How can a protein grip a surface that mixes oily side chains, charges of both signs and exposed backbone? That is the problem posed by this site, spread over the helices and loops of a rhodanese domain-containing protein from Actinomycetota. The binder is a nanobody.

Target sequence: MALGINNSPSIEPEQLEKLIQDGFKLIDVREQDEWNAGHHKSAEHIPMGMITDNMNKFKDSEKYIFVCRSGARSGRVTNFIASQDIESYNLSGGMKELQNFTEKIFNSEGNPGQII

Starting nanobody: QVQLQESGGGLVAAGGSLRLSCAASGNGLVINKAGWYRQAPGKERELVASIFSPRNIDYADSVKGRFTISRDNAKNTVYLAMASLKPEDTAVYYCAAIIVDLGSTSDSGDGYGLYWGQGTQVTVSS

Folding the sequences together gives this model.
């Protein structure tokens, strides 16, 4: 046997709204300026660099979807959280793809946002 | 500049126990998956235990029931508890880890790497 990188579990953008309705928590791991410009209405913001300092926010009774701009940062976070037996999924294609499947993208002022 | 620091090796009588530790250091770097390898003189290096999560652990047949791998993510550390040690367990034990960088802001696929410790000697006397 040998060590190897596990693939990140993922979900597709068109599944997101149903999964949120089913109780999944959406976590946006982008930087503050990206979040301020436009983010999903239901998301909580925890930048990737702050994940380890906020581990107490992740409960093994909850299910998480991590999102970033394109999926790379959130894939890393997803694999790390999964290593603690917490059910988590990467949003495939990130906010760039998600914006094509929802009207719920708002900036921090509450106006229609944009994905940067 | 990832560093894996092993400790806990030494000389022990057959039937005894040892606990190895492997701590990963580096800002924003966390262990994704880790394992312990061993290499006895004249033999190939073999993976004896690996851990992704508490529910995803693998052991070599030769150590099942005697060795326990675990991790402490708050300390970025992996452990190998070795019990009922036998002379054939004598080897240099190496920690290996797939490390992921959670401190980068990059969207690129970079951020994973395989790293090795320097090794710690375990000697089991008969």
């Amino acid at each position: 046997m040998a060590l190897g990188i596990n693939n990140s579990p993922s979900i597709e953008p068109e599944q997101l709204e149903k999964l949120i309705q089913d109780g999944f928590k959406l976590i946006d791991v982008r930087e503050q300026d990206e979040w301020n410009a436009g983010h999903h209405k239901s998301a909580e913001h925890i930048p990737m660099g702050m994940i380890t300092d906020n581990m107490n926010k992740f409960k093994d009774s909850e299910k998480y979807i991590f999102v970033c701009r394109s999926g790379a940062r959130s894939g890393r976070v997803t694999n790390f959280i999964a290593s603690q037996d917490i059910e988590s999924y990467n949003l495939s294609g990130g906010m760039k793809e998600l914006q094509n499947f929802t009207e719920k993208i708002f900036n921090s002022e509450g106006n229609p946002g944009q994905i940067i | 500049q990832v560093q894996l620091q092993e400790s806990g090796g030494g000389l022990v009588a057959a039937g005894g126990s040892l606990r190895l530790s492997c701590a990963a250091s580096g800002n924003g770097l966390v262990i994704n998956k880790a394992g312990w390898y061993r290499q006895a003189p004249g033999k190939e290096r073999e993976l004896v235990a690996s851990i992704f999560s508490p529910r995803n652990i693998d052991y070599a047949d030769s150590v099942k029931g005697r060795f326990t791998i675990s991790r402490d993510n708050a300390k970025n550390t992996v452990y190998l508890a070795m019990a009922s040690l036998k002379p054939e367990d004598t080897a240099v034990y190496y920690c290996a880890a797939i490390i992921v960088d959670l401190g980068s802001t990059s969207d690129s696929g970079d951020g994973y790497g395989l790293y090795w410790g320097q090794g710690t000697q375990v000697t089991v006397s008969s």

All structures and binding changes here come from computer prediction, with nothing measured in the lab. Numbering is sequential along each chain. Every replacement is made in the working design, the best nanobody so far.

## L102V and G109F

In the binder's CDR3 loop, Leu102 nestles among target Met48, Arg76, Val77 and Phe80 and shares a backbone hydrogen bond with Gly49. Binder Gly109 only grazes target Ala72. What follows from L102V with G109F?

The design ranks far worse and cannot be placed reliably on the target. Valine may be too short here, but either replacement could be responsible.

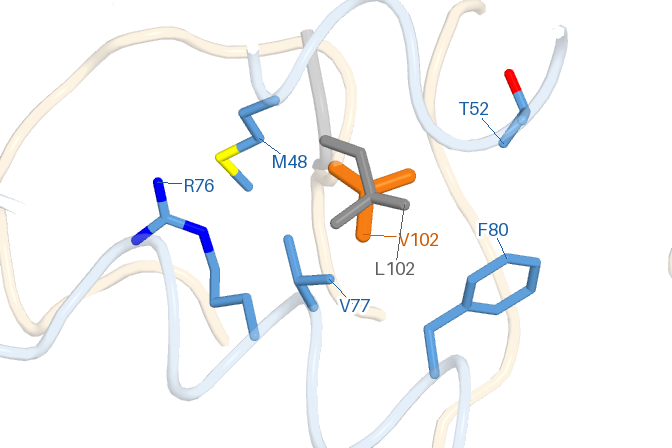
L102V beside target Met48, Arg76, Val77 and Phe80, with the old side chain gray, the new one orange and target residues blue. Dashes in these pictures mark polar contacts in a single prediction; the text counts only contacts that most of the models share.

## D107W

Asp107, in CDR3, forms a salt bridge with target Arg73. How does D107W fare?

The ranking hardly moves. Tryptophan finds no consistent partner, so the bridge appears dispensable. The working design keeps aspartate.

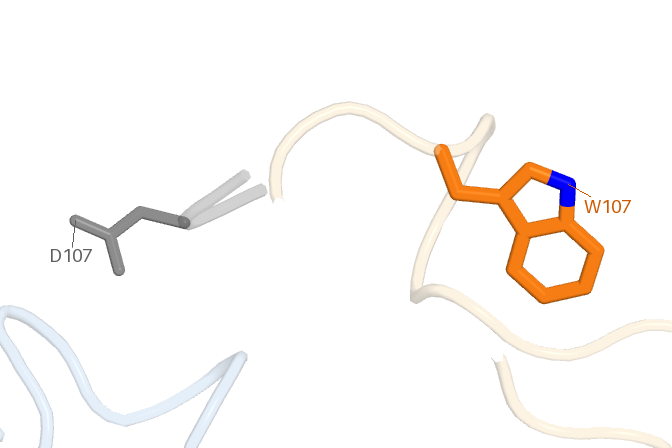
D107W, with the old binder overlaid on the new pose.

## F52Y

Phe52, in CDR2, rests against target Asn6, Ala82 and Ser83. What does adding a hydroxyl with F52Y do?

The two designs are about level by the score. Tyrosine retains those contacts and hydrogen-bonds to the backbone of target Asn79, perhaps only repaying the cost of shedding water. Phe52 stays.

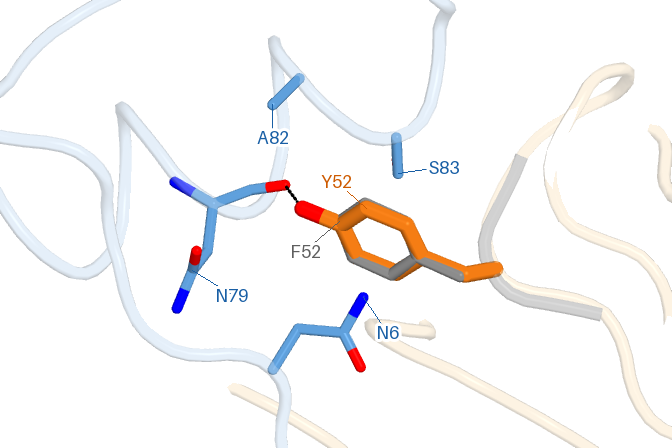
F52Y with target Asn6, Asn79, Ala82 and Ser83.

## F52L

What if F52L removes that ring from beside target Asn6, Ala82 and Ser83?

This is predicted to weaken binding. Leucine touches only Ser83 of the three, and new hydrogen bonds elsewhere do not compensate. An aromatic ring probably spans this patch better.

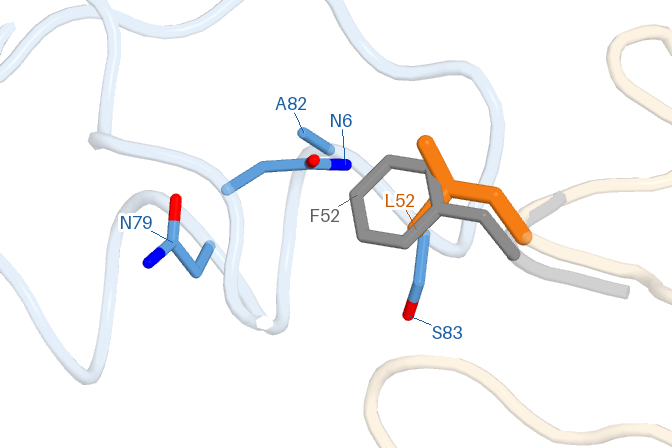
F52L with target Asn6, Asn79, Ala82 and Ser83.

## K33S and T105P

Lys33, in CDR1, leans on target Leu3, while Thr105, in CDR3, meets target Glu31. How does K33S with T105P compare?

It ranks better and becomes the working design. Ser33 hydrogen-bonds to the backbone of target Gly4, and Pro105 keeps the Glu31 contact. Serine may fit more easily, or proline may steady the loop; this design cannot separate the two.

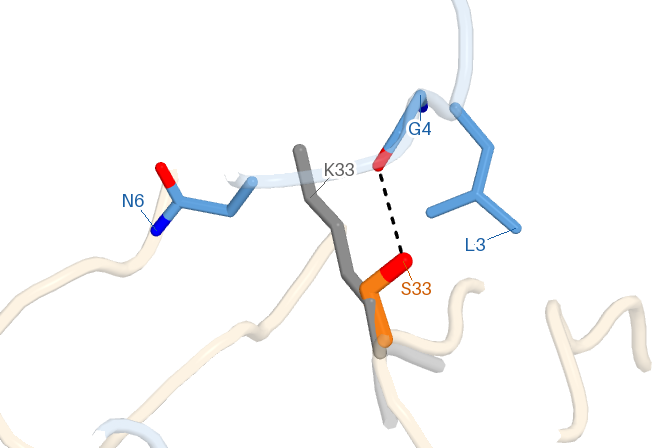
K33S near target Leu3, Gly4 and Asn6.

## N32L

Asn32, in CDR1, merely brushes target Ile5, Asn6, Asn79 and Ser83. What comes of the similarly sized but nonpolar replacement N32L?

The result is superior by the score and is carried forward. Leu32 settles against target Ile5 and Asn79, plausibly burying surface that the amide used poorly. Elsewhere, binder Asp107 gains a hydrogen bond to target Ser70, while some packing against target Ala82 and Gln84 is lost.

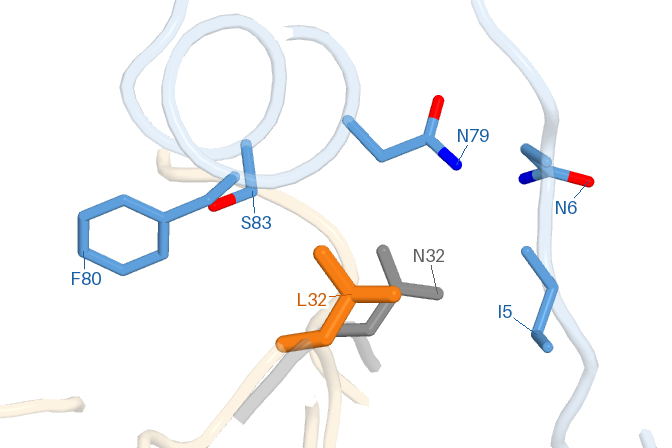
N32L among target Ile5, Asn6, Asn79, Phe80 and Ser83.

## Y112W

Tyr112, in CDR3, lies against target Ile5 and Arg76 and hydrogen-bonds to Asn79. How does the site receive the larger ring of Y112W?

The design ranks worse. Tryptophan keeps only the Ile5 contact, suggesting that tyrosine's shape and hydroxyl matter more than aromatic area.

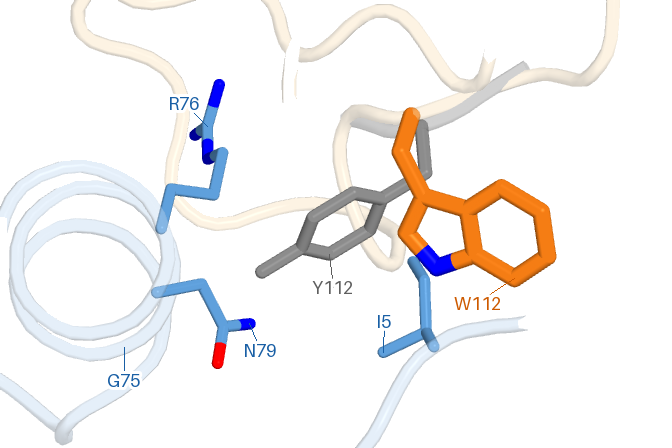
Y112W with target Ile5, Gly75, Arg76 and Asn79.

## N56L

Asn56, in CDR2, has only glancing contact with target Asn6. What does N56L bring?

Predicted binding is essentially unchanged, and the replacement is not kept. Leucine also just skims Asn6; a nonpolar group presumably helps only where it can be buried.

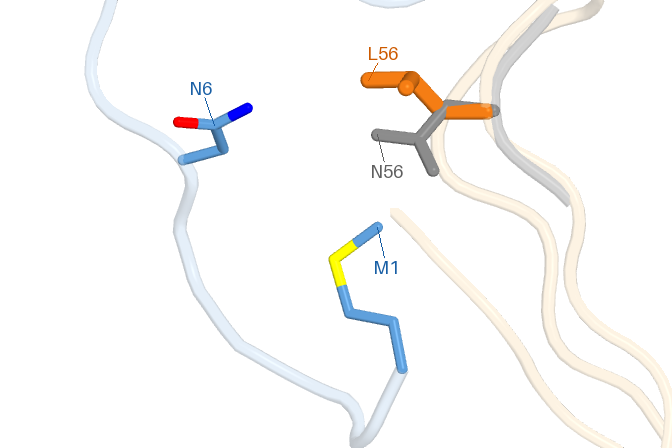
N56L near target Met1 and Asn6.

## P54M and P105R

Pro54, in CDR2, sits against target Gln84 and Asp85. Binder Pro105 touches target Glu31, and its backbone hydrogen-bonds to target Arg73. What happens with P54M and P105R together?

The design ranks about the same, so both prolines remain. The backbone of Met54 bonds to target Asp85, and Arg105 still meets Glu31. Binder Arg55 loses its salt bridge to Asp85, possibly offset by added packing on target Ala82 and Gln84.

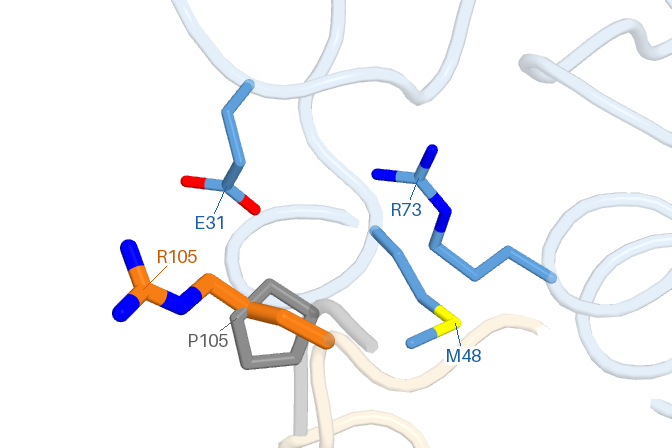
P105R with target Glu31, Met48 and Arg73.

## P105K

With binder Pro105 touching both acidic Glu31 and basic Arg73 on the target, what is the effect of P105K alone?

It is neither superior nor inferior by the score and is set aside. Lysine rests on Glu31 without forming a salt bridge, and the backbone bond to Arg73 disappears. Positive charge seems to offer little here.

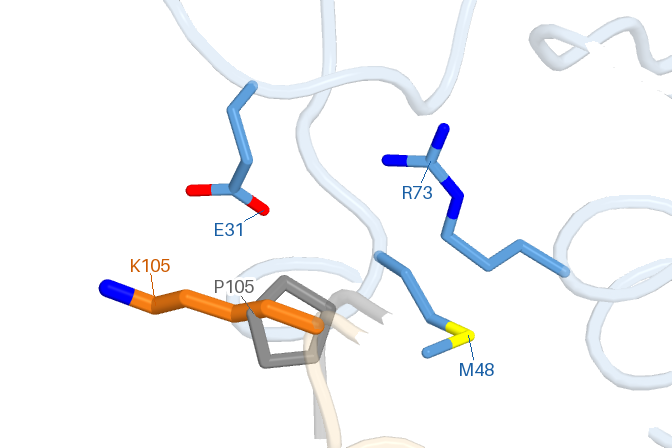
P105K with target Glu31, Met48 and Arg73.

## S53R and S106D

Ser53, in CDR2, touches target Ser83 and hydrogen-bonds to Asp85. In CDR3, the backbone of Ser106 bonds to target Arg76. What if S53R and S106D offer Asp85 and Arg76 opposite charges?

The pair is predicted to weaken binding greatly. Both new residues make only faint contact. Binder Arg55 also loses its backbone bond to target Asp85, and binder Asp107 its bridge to target Arg73. Opposite charges probably need suitable geometry to pair, though neither replacement can be singled out.

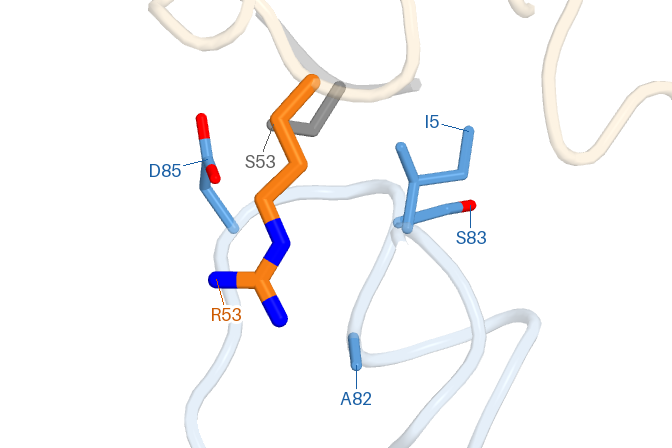
S53R near target Ile5, Ala82, Ser83 and Asp85.

## L102K

Binder Leu102 is surrounded by target Met48, Arg76, Val77 and Phe80. How does the longer, charged side chain of L102K fare?

It is far inferior by the score. No dependable complex emerges, so the new contacts are unknown. A positive charge likely suits neither the oily surroundings nor the neighboring arginine.

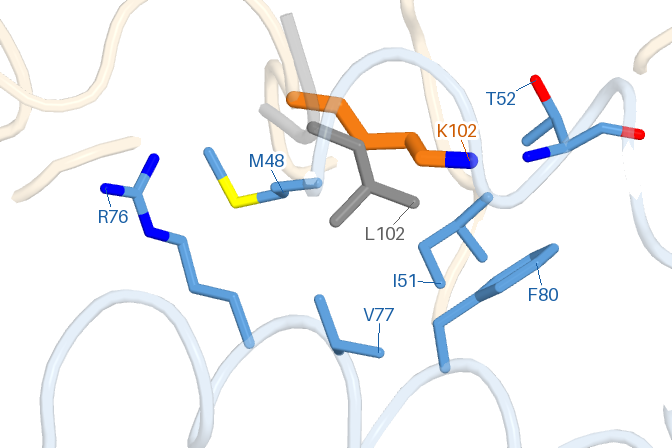
L102K overlaid on the earlier pose, among target Met48, Arg76, Val77 and Phe80.

## D107A and Y112H

Binder Asp107 bonds to target Ser70 and Arg73, while binder Tyr112 engages target Ile5, Arg76 and Asn79. Where does D107A with Y112H rank?

It ranks worse. Ala107 instead makes a backbone hydrogen bond to target Arg76, His112 touches only target Ile5, and binder Pro105 and Ser106 lose their backbone bonds. The earlier single replacements point toward losing tyrosine as the cause, without proving it.

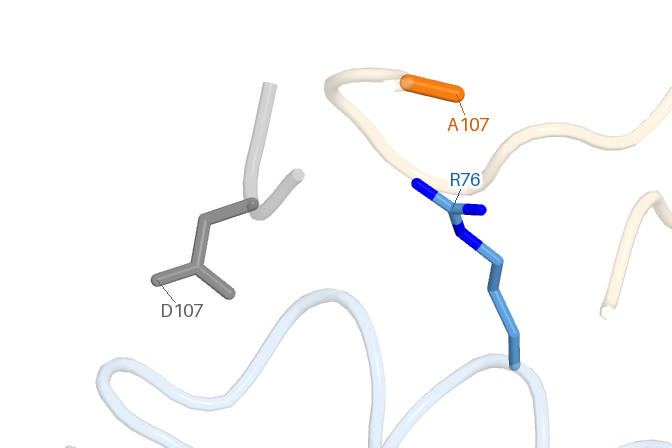
D107A beside target Arg76, with the old binder overlaid on the new pose.

## P105T

Binder Pro105 contacts target Glu31 and Arg73. What happens when P105T restores the starting residue?

Predicted binding holds steady, and the working design retains proline. Threonine keeps the Glu31 contact without the bond to Arg73. This suggests that K33S supplied the earlier gain, although binder Leu32 is now present too.

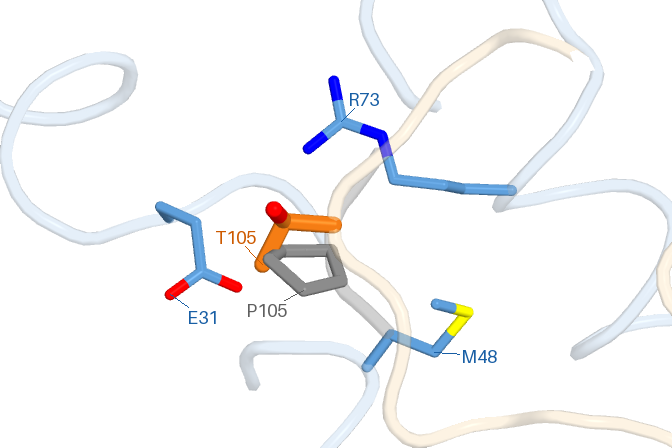
P105T with target Glu31, Met48 and Arg73.

## S53I

Binder Ser53 lies against target Ser83 and hydrogen-bonds to Asp85. What does the branched, nonpolar replacement S53I do?

The design ranks far worse. Isoleucine still touches Ser83, but the bond to Asp85 goes, as do binder Arg55's backbone bond and packing there. Swapping a hydroxyl for bulk seems to disturb the neighboring residue too.

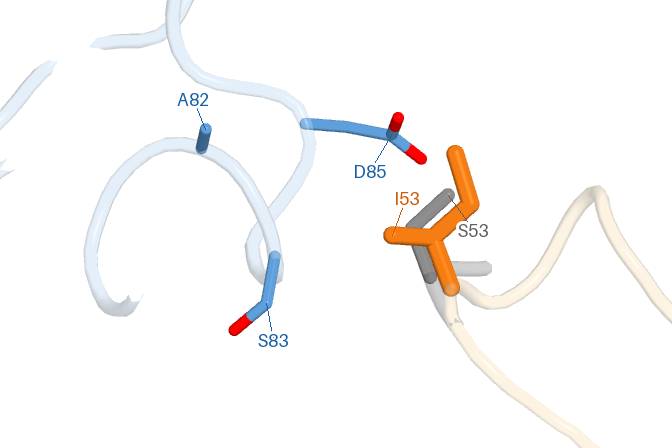
S53I with target Ala82, Ser83 and Asp85.

## S53D

And if S53D puts a compact, acidic side chain in that serine's place beside target Ser83 and Asp85?

Binding is predicted to weaken sharply. Asp53 keeps the Ser83 contact but brings a like charge close to Asp85, and binder Arg55 again loses its backbone bond. Repulsion may contribute, yet the common thread at position 53 is the loss of a small hydrogen-bond donor.

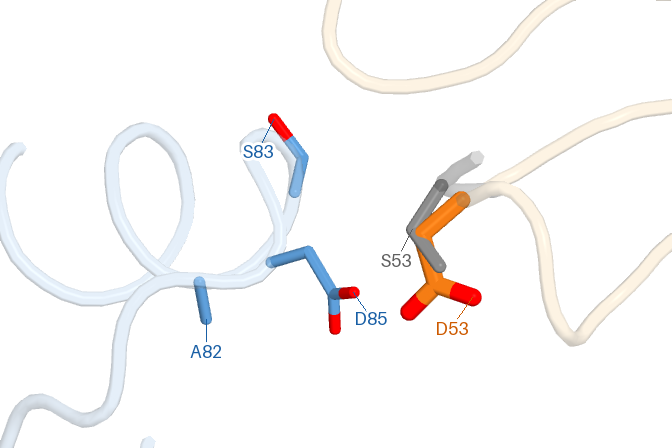
S53D with target Ala82, Ser83 and Asp85.

## What the target asks of a binder

The best design overall carries N32L, K33S and T105P. It ranks far better than the start, and its interface is predicted with confidence.

Final nanobody: QVQLQESGGGLVAAGGSLRLSCAASGNGLVILSAGWYRQAPGKERELVASIFSPRNIDYADSVKGRFTISRDNAKNTVYLAMASLKPEDTAVYYCAAIIVDLGSPSDSGDGYGLYWGQGTQVTVSS

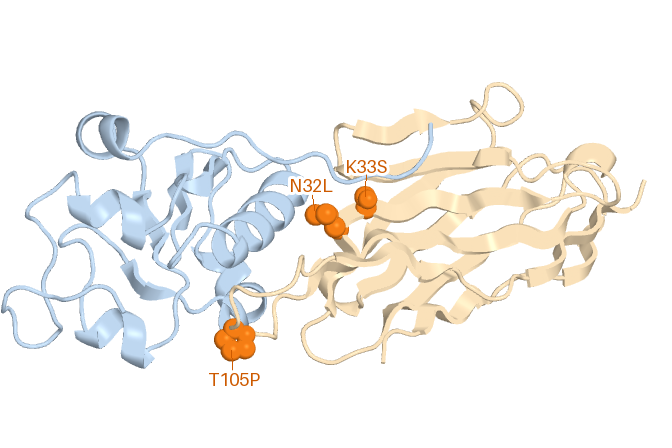
The final complex, with the target pale blue, the binder pale orange and side chains that differ from the start as orange spheres.

The predictions favor leucine at binder position 102, in the patch around target Met48, Val77 and Phe80, and serine at 53 to hydrogen-bond with target Asp85. In support, they favor an aromatic ring at 52, tyrosine at 112 and leucine at 32, the last two both reaching target Ile5 and Asn79. A small polar residue at binder position 33 probably helps as well.

Binder positions 54, 56, 105 and 107 appear more forgiving, and individual salt bridges seem to count for little. The predictions argue against positive charge at 102, bulk or negative charge at 53, removing the ring at 52, and trading the tyrosine at 112 for tryptophan or, probably, histidine.